# Nanobody variants against a Facklamia regulator of cell morphogenesis and NO signaling

Target, the regulator of cell morphogenesis and NO signaling from Facklamia (possibly a single domain of it): MKWKAFLLKNEDKLSTYLNAICKVHGSHHPEVYDVRANYEMILDNIDNEEKVGVLLEEMDDLSNHFEVPNDTCETYQAVYQDLARLYGLYQKR

Starting nanobody (VHH), numbered sequentially along the chain: QVQLQESGGGLVQAGGSLRLSCAASGTTFPIYIMGWYRQAPGKEREFVATILLYGYTKYADSVKGRFTISRDNAKNTVYLQMNSLKPEDTAVYYCAVTLSGRSMKEYWGQGTQVTVSS

Backbone model:
């Protein structure tokens, strides 16, 4: 599964970056806390493809298709680009 | 193991308001999703509203602008404020929760009746 390999390869980066953007940008972009929560649930349920799909769809919805806010940093952009790619790989599974 | 206690249902005239509550007990894990569903006689259960752990909300089109879901994580309690009630809102309202963690177990309450008279 290409989406699972992508997720596991980037796990350390995504976990670190999500924590950082929640800390720095969460007060102005509170939806990012639920993006992180869904990401963490995906890791806990990585072998349940149906649940992973639901969690990814929710992340896409709550982020407005992983749109990067204008008032954020390169770390925020990198996370949302990776999550958008993860969702794209999941959809083509 | 998880127990859900719903309250706040009843009989109300059209245009009126009700506030539903649902308290969850029997878990030390954070509750990931809390939500409300409803079932009218002879119909399938339908989605009403959900709220995620940190406050993201989703509503059925039929209730948007009239219903507000909220949660108190310290009490493991979800609320549904129902305003501008219509006879078509008459149903049994069910609370549902999904636990966090590896199982993502889903639990359902027994339901509370909401009846809206014209």
């Amino acid at each position: 599964m290409k989406w699972k390999a992508f997720l596991l390869k980037n796990e350390d980066k995504l976990s670190t970056y999500l924590n950082a953007i929640c800390k720095v940008h969460g007060s102005h972009h509170p939806e990012v806390y639920d993006v992180r929560a869904n990401y963490e649930m995906i890791l806990d349920n990585i072998d349940n493809e149906e649940k992973v799909g639901v969690l990814l769809e929710e992340m896409d919805d709550l982020s407005n298709h992983f749109e990067v806010p204008n008032d954020t940093c390169e770390t925020y952009q990198a996370v949302y680009q990776d999550l958008a790619r993860l969702y794209g790989l999941y959809q083509k599974r | 193991q998880v127990q859900l206690q719903e309250s706040g249902g009843g009989l109300v005239q059209a245009g009126g308001s009700l506030r539903l509550s649902c308290a969850a007990s029997g878990t030390t894990f954070p509750i990931y999703i809390m939500g409300w569903y409803r079932q009218a006689p002879g119909k399938e259960r339908e989605f009403v509203a959900t709220i995620l752990l940190y406050g993201y909300t989703k509503y059925a089109d039929s209730v948007k602008g009239r219903f507000t879901i909220s949660r108190d994580n310290a009490k493991n309690t979800v609320y549904l404020q129902m305003n501008s009630l219509k006879p078509e809102d008459t149903a049994v309202y069910y609370c549902a929760v999904t636990l966090s963690g590896r199982s993502m177990k889903e639990y359902w309450g027994q339901g509370t009746q909401v009846t809206v008279s014209s």

All structures and binding outcomes below are computed predictions, with no affinity measurements behind them.

## The CDR2 loop

In simulations of the complex, the L53H/Y54A/Y56F variant was predicted to bind less favorably than the starting design. Neither could be placed reliably on the target, so no contact accounted for the difference. The starting design was retained.

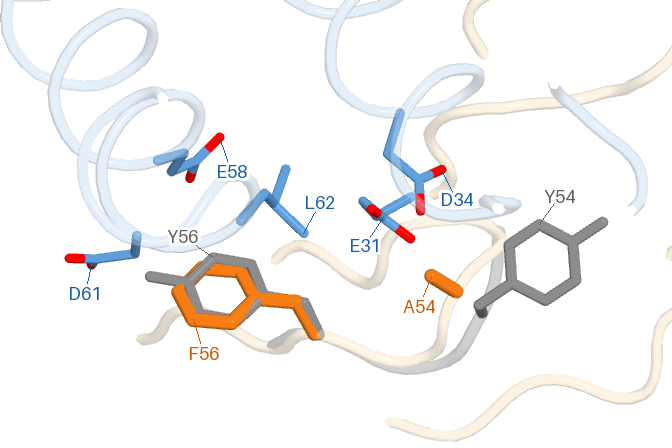
Y54A and Y56F near target Glu31, Asp34, Glu58, Asp61 and Leu62, with the old binder overlaid on the new pose, old side chains in gray, new ones in orange and target residues in blue. Each close-up shows one of several predicted models, with close polar atoms joined by dashes; the discussion ignores those that don't recur across predictions.

The L53I/Y54R/M104K variant was expected to bind less strongly than the starting design. These mutations added positive charge to CDR2 and CDR3, but the binding mode remained too uncertain to interpret, and they were dropped.

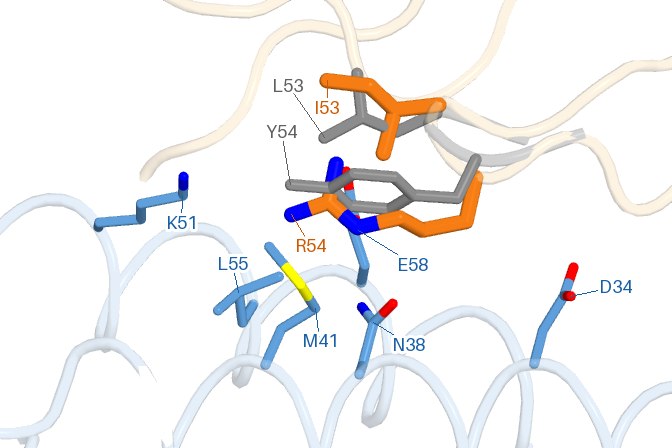
Y54R and L53I near target Asp34, Asn38, Met41, Lys51, Leu55 and Glu58, with the old binder overlaid on the new pose.

With G55Y, the binder likely ranked above the starting design. A defined pose emerged, in which the new tyrosine lay against target Pro30 and Glu31 and its backbone hydrogen-bonded to target Asp34. Glycine has no side chain, whereas a flat ring can cover a proline and the nonpolar stem of a glutamate, which may have anchored CDR2. This became the best design so far.

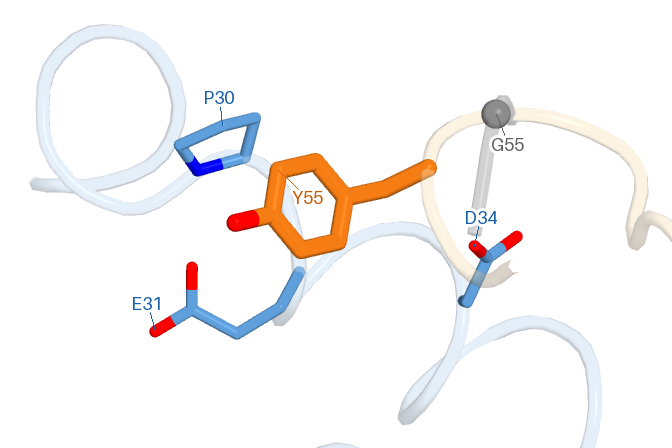
G55Y with target Pro30, Glu31 and Asp34.

## CDR1 and the flanks of CDR2

The modeled complex suggested that I33K/Y56F greatly tightened binding relative to the best design so far. In CDR1, Ile33 had only grazed target Glu58, whereas Lys33 formed a salt bridge with it. Binder Phe56 kept the tyrosine's backbone bond to target Asp34 and its packing against target Asp61 and Leu62, but lost the hydrogen bond to Asp61, which now paired with binder Lys58. Better charge matching on this acidic face was a plausible explanation, although neither mutation was tested alone. Both were carried forward.

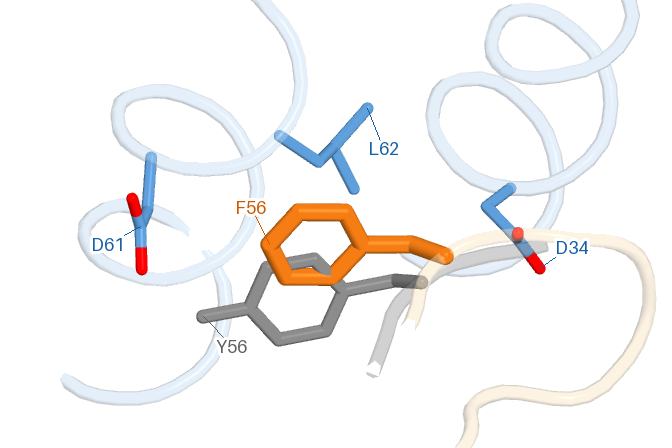
Y56F with target Asp34, Asp61 and Leu62.

In simulations, the L52G/Y55P variant was predicted to bind far less favorably than the best design so far. Binder Leu52 had rested on target Asp34, and Tyr55 had covered target Pro30 and Glu31, but the variant had no dependable pose. Glycine removes packing surface, and proline lacks the backbone NH that can bond to an aspartate, so either might have unsettled the loop. The pair was discarded.

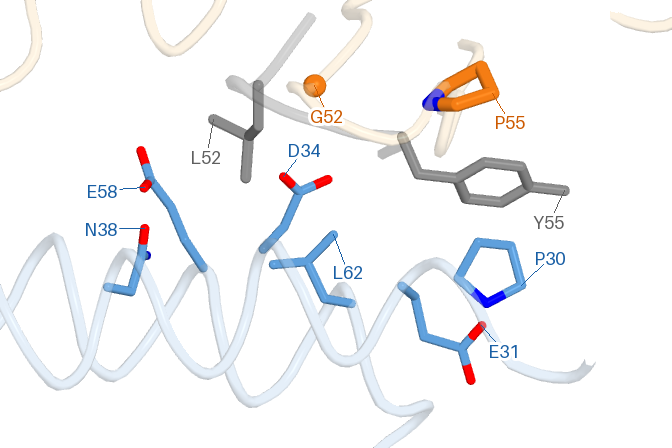
Y55P and L52G with target Pro30, Glu31, Asp34, Asn38, Glu58 and Leu62.

The Y55N/S103D variant was expected to bind more strongly than the best design so far. Binder Asn55 merely brushed target Asp34, giving up the tyrosine's packing and backbone bond, and binder Phe56 lost contact with target Asp61. In CDR3, Asp103 kept the serine's backbone bond to target Lys51. A negative charge near that lysine may have helped, but the contacts themselves did not explain the gain. Both mutations were kept.

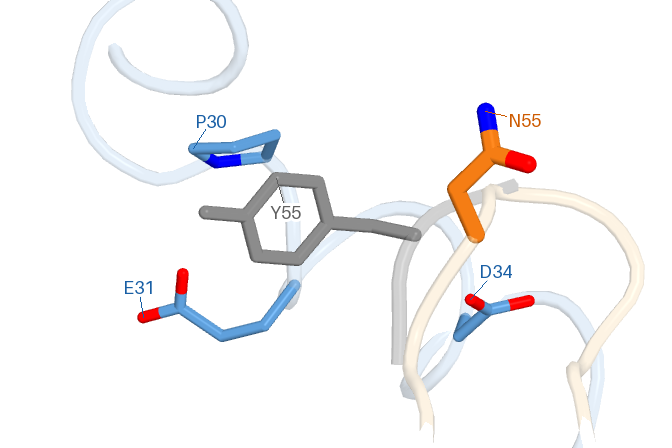
Y55N with target Pro30, Glu31 and Asp34.

With K58R, the binder likely ranked alongside the best design so far. Arginine reproduced the lysine's salt bridge with target Asp61, suggesting that either positive side chain could serve at this CDR2 position. Lys58 stayed in place.

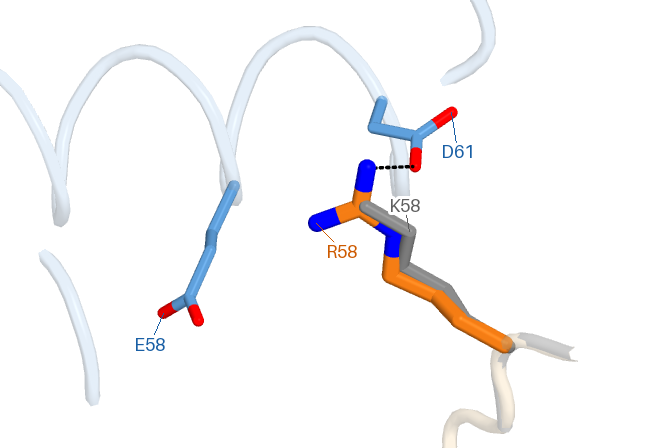
K58R with target Glu58 and Asp61.

## The CDR2 and CDR3 contact surfaces

Modeling suggested that Y54V/D103A/M104E greatly loosened binding relative to the best design so far. Binder Tyr54 had packed against target Tyr33, Asp34 and Ala37, Asp103 had made a backbone bond to target Lys51, and Met104 had lain across target Met41, Asn45, Lys51 and Leu55. The variant could not be positioned with confidence. Shrinking a ring in one loop while charging a nonpolar contact in the other may have weakened both footholds. None of the mutations was retained.

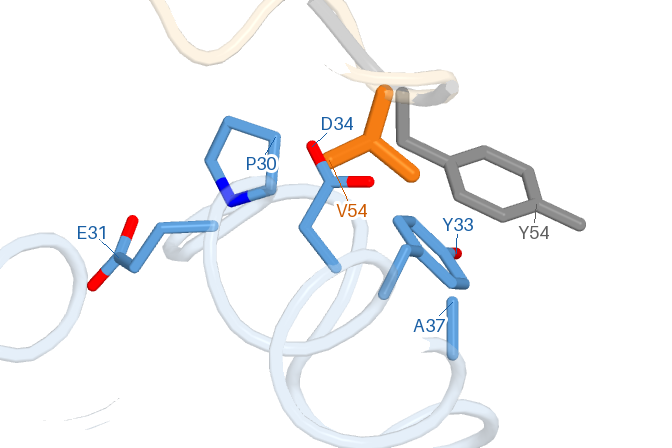
Y54V near target Pro30, Glu31, Tyr33, Asp34 and Ala37, with the variant overlaid on the earlier design's pose.

In simulations, the Y32N/L53R/N55Y variant was predicted to bind more favorably than the best design so far. The restored binder Tyr55 regained its packing on target Pro30 and Glu31 and its backbone bond to target Asp34. Binder Arg53 kept the leucine's backbone bond to Asp34 and added positive charge nearby. In CDR1, Tyr32 had hydrogen-bonded to target Asn38 and Glu58 and packed on target Asn38, Met41 and Leu55, whereas the smaller Asn32 touched only Met41. Binder Lys33 and Phe56 gained packing on target Glu58 and Asp61, respectively. A closer fit around CDR2 may have outweighed the lost contacts, and all three mutations were adopted.

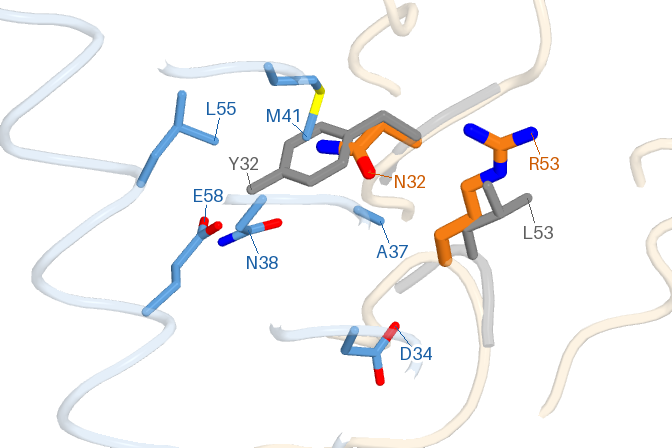
Y32N and L53R with target Asp34, Ala37, Asn38, Met41, Leu55 and Glu58.

The Y55N/F56M variant was expected to bind less strongly than the best design so far. Binder Asn55 again made only marginal contact with target Asp34. Met56 reached target Pro30, Glu31 and Asp34 and kept the backbone bond and the contact with target Leu62, but left target Asp61. Binder Leu52 gained contact with Leu62, while both it and Lys33 stopped packing on target Glu58. One flexible methionine apparently could not stand in for two rings, and the variant was set aside.

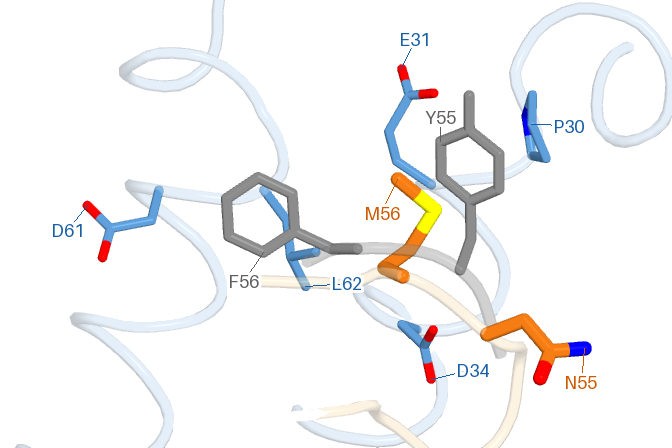
F56M and Y55N with target Pro30, Glu31, Asp34, Asp61 and Leu62.

With L52M/M104E, the binder likely ranked far below the best design so far. Binder Met52 kept the leucine's contacts with target Asp34 and Glu58 and added target Leu62. Glu104 abandoned the methionine's packing on target Asn45, Lys51 and Leu55, hydrogen-bonding instead to target Asn48 and approaching the like-charged target Glu50. Neighboring CDR3 residues found new partners, while binder Lys33 and Phe56 lost packing. Charge repulsion and an uncovered nonpolar patch were plausible causes, though Met52 may have contributed. Neither mutation was kept.

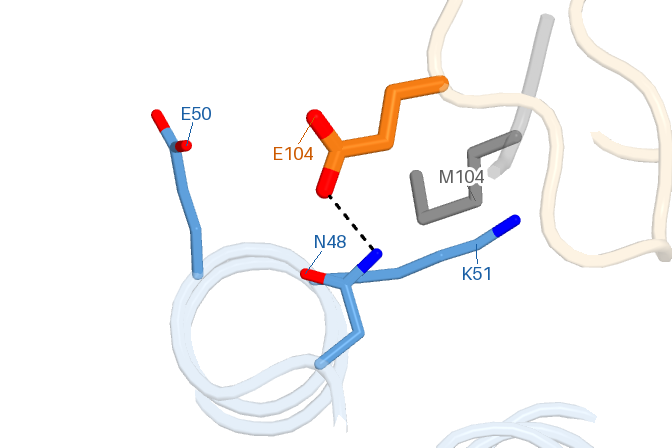
M104E near target Asn48, Glu50 and Lys51, with the old binder overlaid on the new pose.

The modeled complex suggested that Y55L greatly loosened binding relative to the best design so far. Leucine preserved the backbone bond to target Asp34 but did not cover target Pro30 and Glu31, and binder Lys33 and Leu52 lost their packing on target Glu58. Hydrophobicity alone thus seemed insufficient here, and Tyr55 was retained.

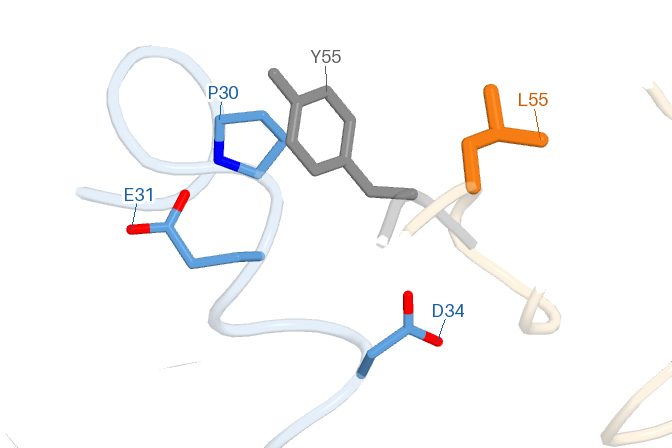
Y55L with target Pro30, Glu31 and Asp34.

In simulations, the Y55F variant was predicted to bind about as favorably as the best design so far. Phenylalanine preserved both the packing on target Pro30 and Glu31 and the backbone bond to target Asp34, implying that the ring mattered more than the hydroxyl. The design kept its tyrosine.

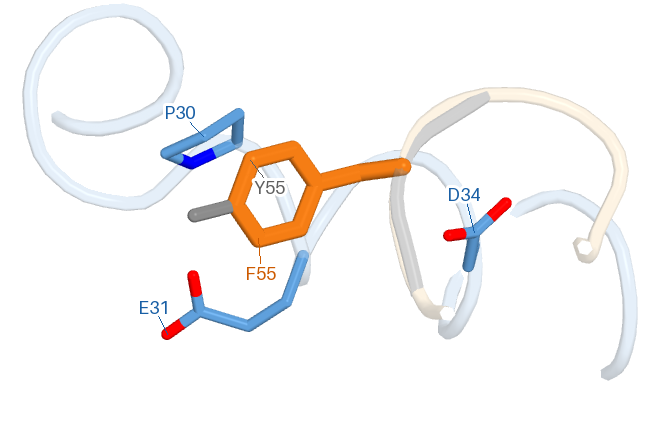
Y55F with target Pro30, Glu31 and Asp34.

## CDR3 near target Met41 and Lys51

The T98V/M104W variant was expected to bind more strongly than the best design so far. Binder Val98 lightly touched target Met41, where threonine had made no lasting contact. Like methionine, Trp104 packed on target Lys51 and Leu55, but it also reached Met41 and traded packing on target Asn45 for a backbone bond to it. Binder Asn32 gained a hydrogen bond to target Asn38, while Asp103 lost its bond to Lys51. The broad indole ring may have covered this largely nonpolar patch better, although its effect was not isolated. Both mutations were carried forward.

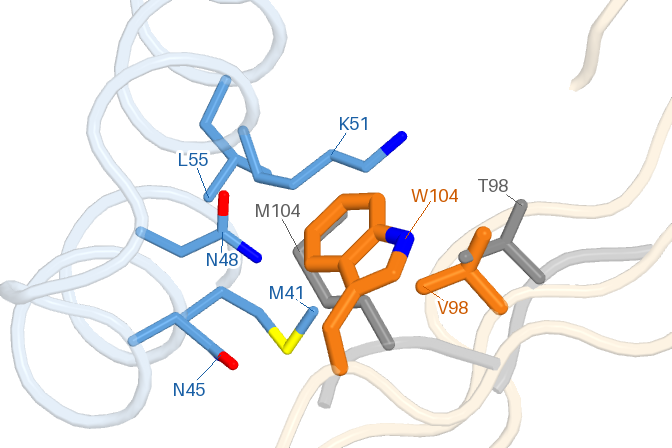
M104W and T98V with target Met41, Asn45, Asn48, Lys51 and Leu55.

With L99F/E106D, the binder likely ranked below the best design so far. Binder Phe99 skimmed target Met41 just as leucine had. Glu106 had formed a salt bridge with target Lys51, which aspartate, one carbon shorter, apparently could not reach. Binder Asn32 also lost its bond to target Asn38, and new packing of binder Arg53 on target Ala37 and Trp104 on target Val54 did not appear to compensate. The pair was dropped.

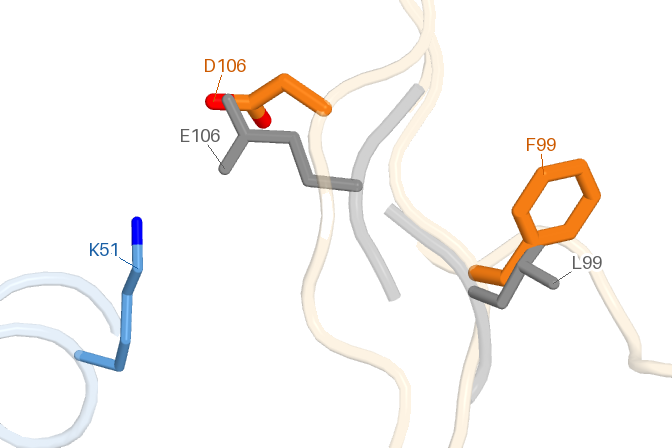
E106D and L99F with target Lys51.

## CDR2 around target Asp34

Modeling suggested that L52Y/Y54N greatly loosened binding relative to the best design so far. Binder Leu52 and Tyr54 had both pressed against target Asp34, and no reliable pose survived their replacement. Crowding at position 52 or loss of the ring at position 54 could have been responsible. Neither mutation was adopted.

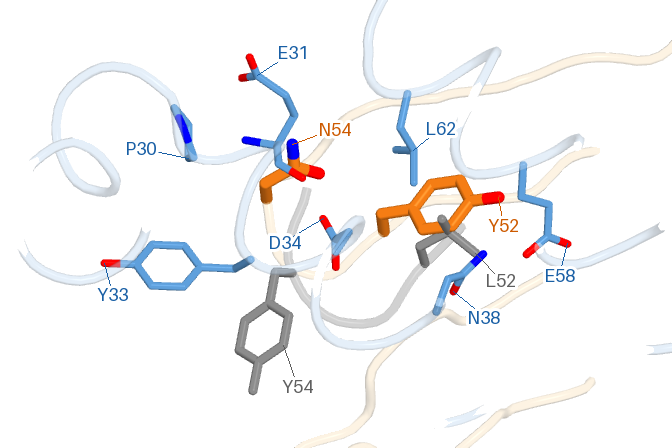
Y54N and L52Y with target Pro30, Glu31, Tyr33, Asp34, Asn38, Glu58 and Leu62.

In simulations, the Y54L variant was predicted to bind far less favorably than the best design so far. Leucine kept the contact with target Tyr33 and the backbone bond to target Asp34, but no longer packed on Asp34 or target Ala37. Binder Asn32 also lost its bond to target Asn38, and Lys33 its packing on target Glu58. This single mutation suggested that the tyrosine's broad face helped seat CDR1 as well as CDR2. Tyr54 was retained.

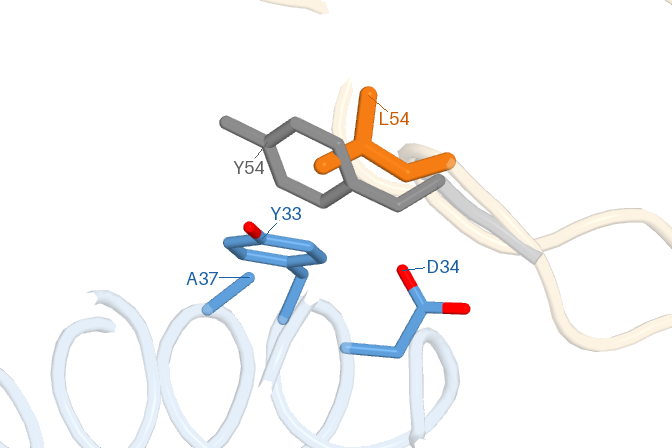
Y54L with target Tyr33, Asp34 and Ala37.

The L52K/W104M variant was expected to bind much less strongly than the best design so far. Binder Lys52 stayed against target Asp34 and added a hydrogen bond to target Asn38 and a salt bridge with target Glu58. However, binder Asn32 lost its bond to Asn38, Lys33 its packing on Glu58, and Tyr55 its contact with target Pro30. Met104 covered the tryptophan's patch plus target Val54, but lacked the backbone bond to target Asn45. The new lysine may have competed with CDR1 for partners, though the two mutations' effects could not be separated. Both were discarded.

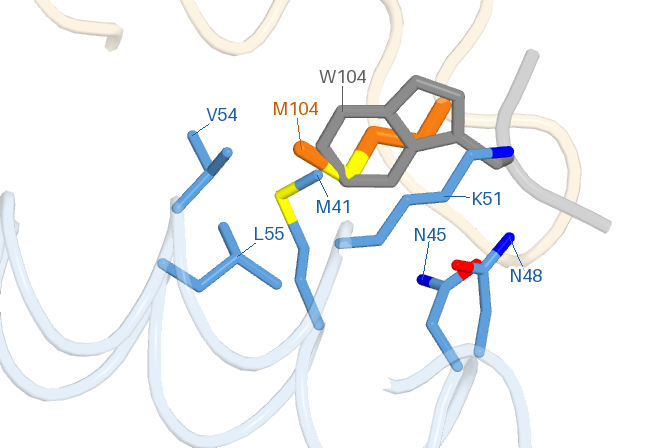
W104M with target Met41, Asn45, Asn48, Lys51, Val54 and Leu55.

With Y54N/F56V, the binder likely ranked far below the best design so far. The original rings had packed on target Tyr33, Asp34 and Ala37 and on target Asp61 and Leu62, respectively. With smaller side chains at both positions, the binding mode became uncertain, consistent with CDR2 depending on aromatic packing. The variant was set aside.

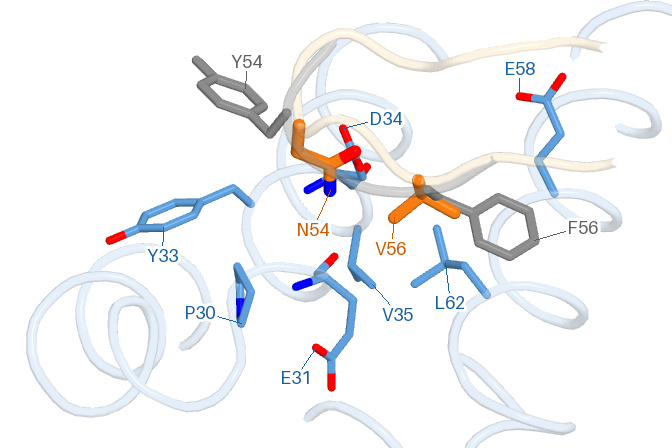
Y54N and F56V near target Pro30, Glu31, Tyr33, Asp34, Val35, Glu58 and Leu62, with the variant overlaid on the earlier design's pose.

## The complete interface

The best design overall was the T98V/M104W variant, which also carried Y32N, I33K, L53R, G55Y, Y56F and S103D. It had a confidently modeled interface and was predicted to bind far more favorably than the starting design.

Final sequence: QVQLQESGGGLVQAGGSLRLSCAASGTTFPINKMGWYRQAPGKEREFVATILRYYFTKYADSVKGRFTISRDNAKNTVYLQMNSLKPEDTAVYYCAVVLSGRDWKEYWGQGTQVTVSS

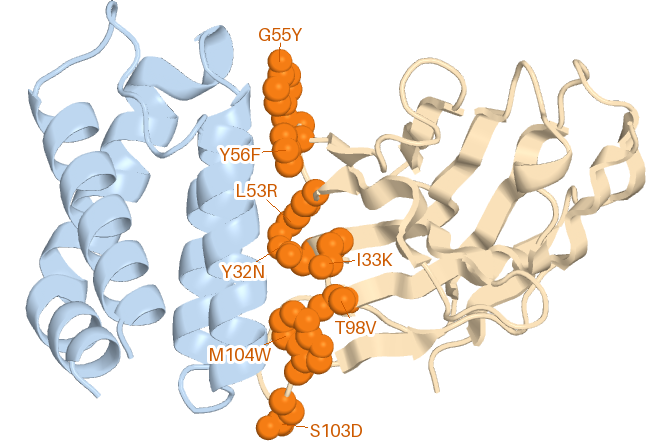
The whole final complex, with the target in pale blue, the binder in pale orange and side chains that differ from the start as orange spheres.

The predictions favored a CDR2 whose backbone, from position 53 to 56, hydrogen-bonded to target Asp34, with aromatic side chains spread over the surrounding surface. These were Tyr54 against target Tyr33, Asp34 and Ala37, tyrosine or phenylalanine at 55 over target Pro30 and Glu31, and Phe56 against target Asp61 and Leu62. Positive charges suited the adjacent acidic face, with binder Lys33 paired to target Glu58 and lysine or arginine at binder position 58 paired to target Asp61. Binder Asn32 linked target Asn38 and Met41.

In CDR3, the models favored a large nonpolar side chain at 104, with tryptophan covering target Met41, Lys51 and Leu55, and a glutamate at 106 long enough to reach Lys51. The backbones of binder Gly101, Asp103 and Trp104 bonded to target Asn45, while Arg102 rested on target Asp44.

The predictions argued most directly against leucine at binder position 54 or 55. With less certainty, because these mutations came in combinations, they also disfavored other replacements of Tyr54, any replacement tried for Leu52, smaller side chains at 56, proline at 55, glutamate at 104 and aspartate at 106.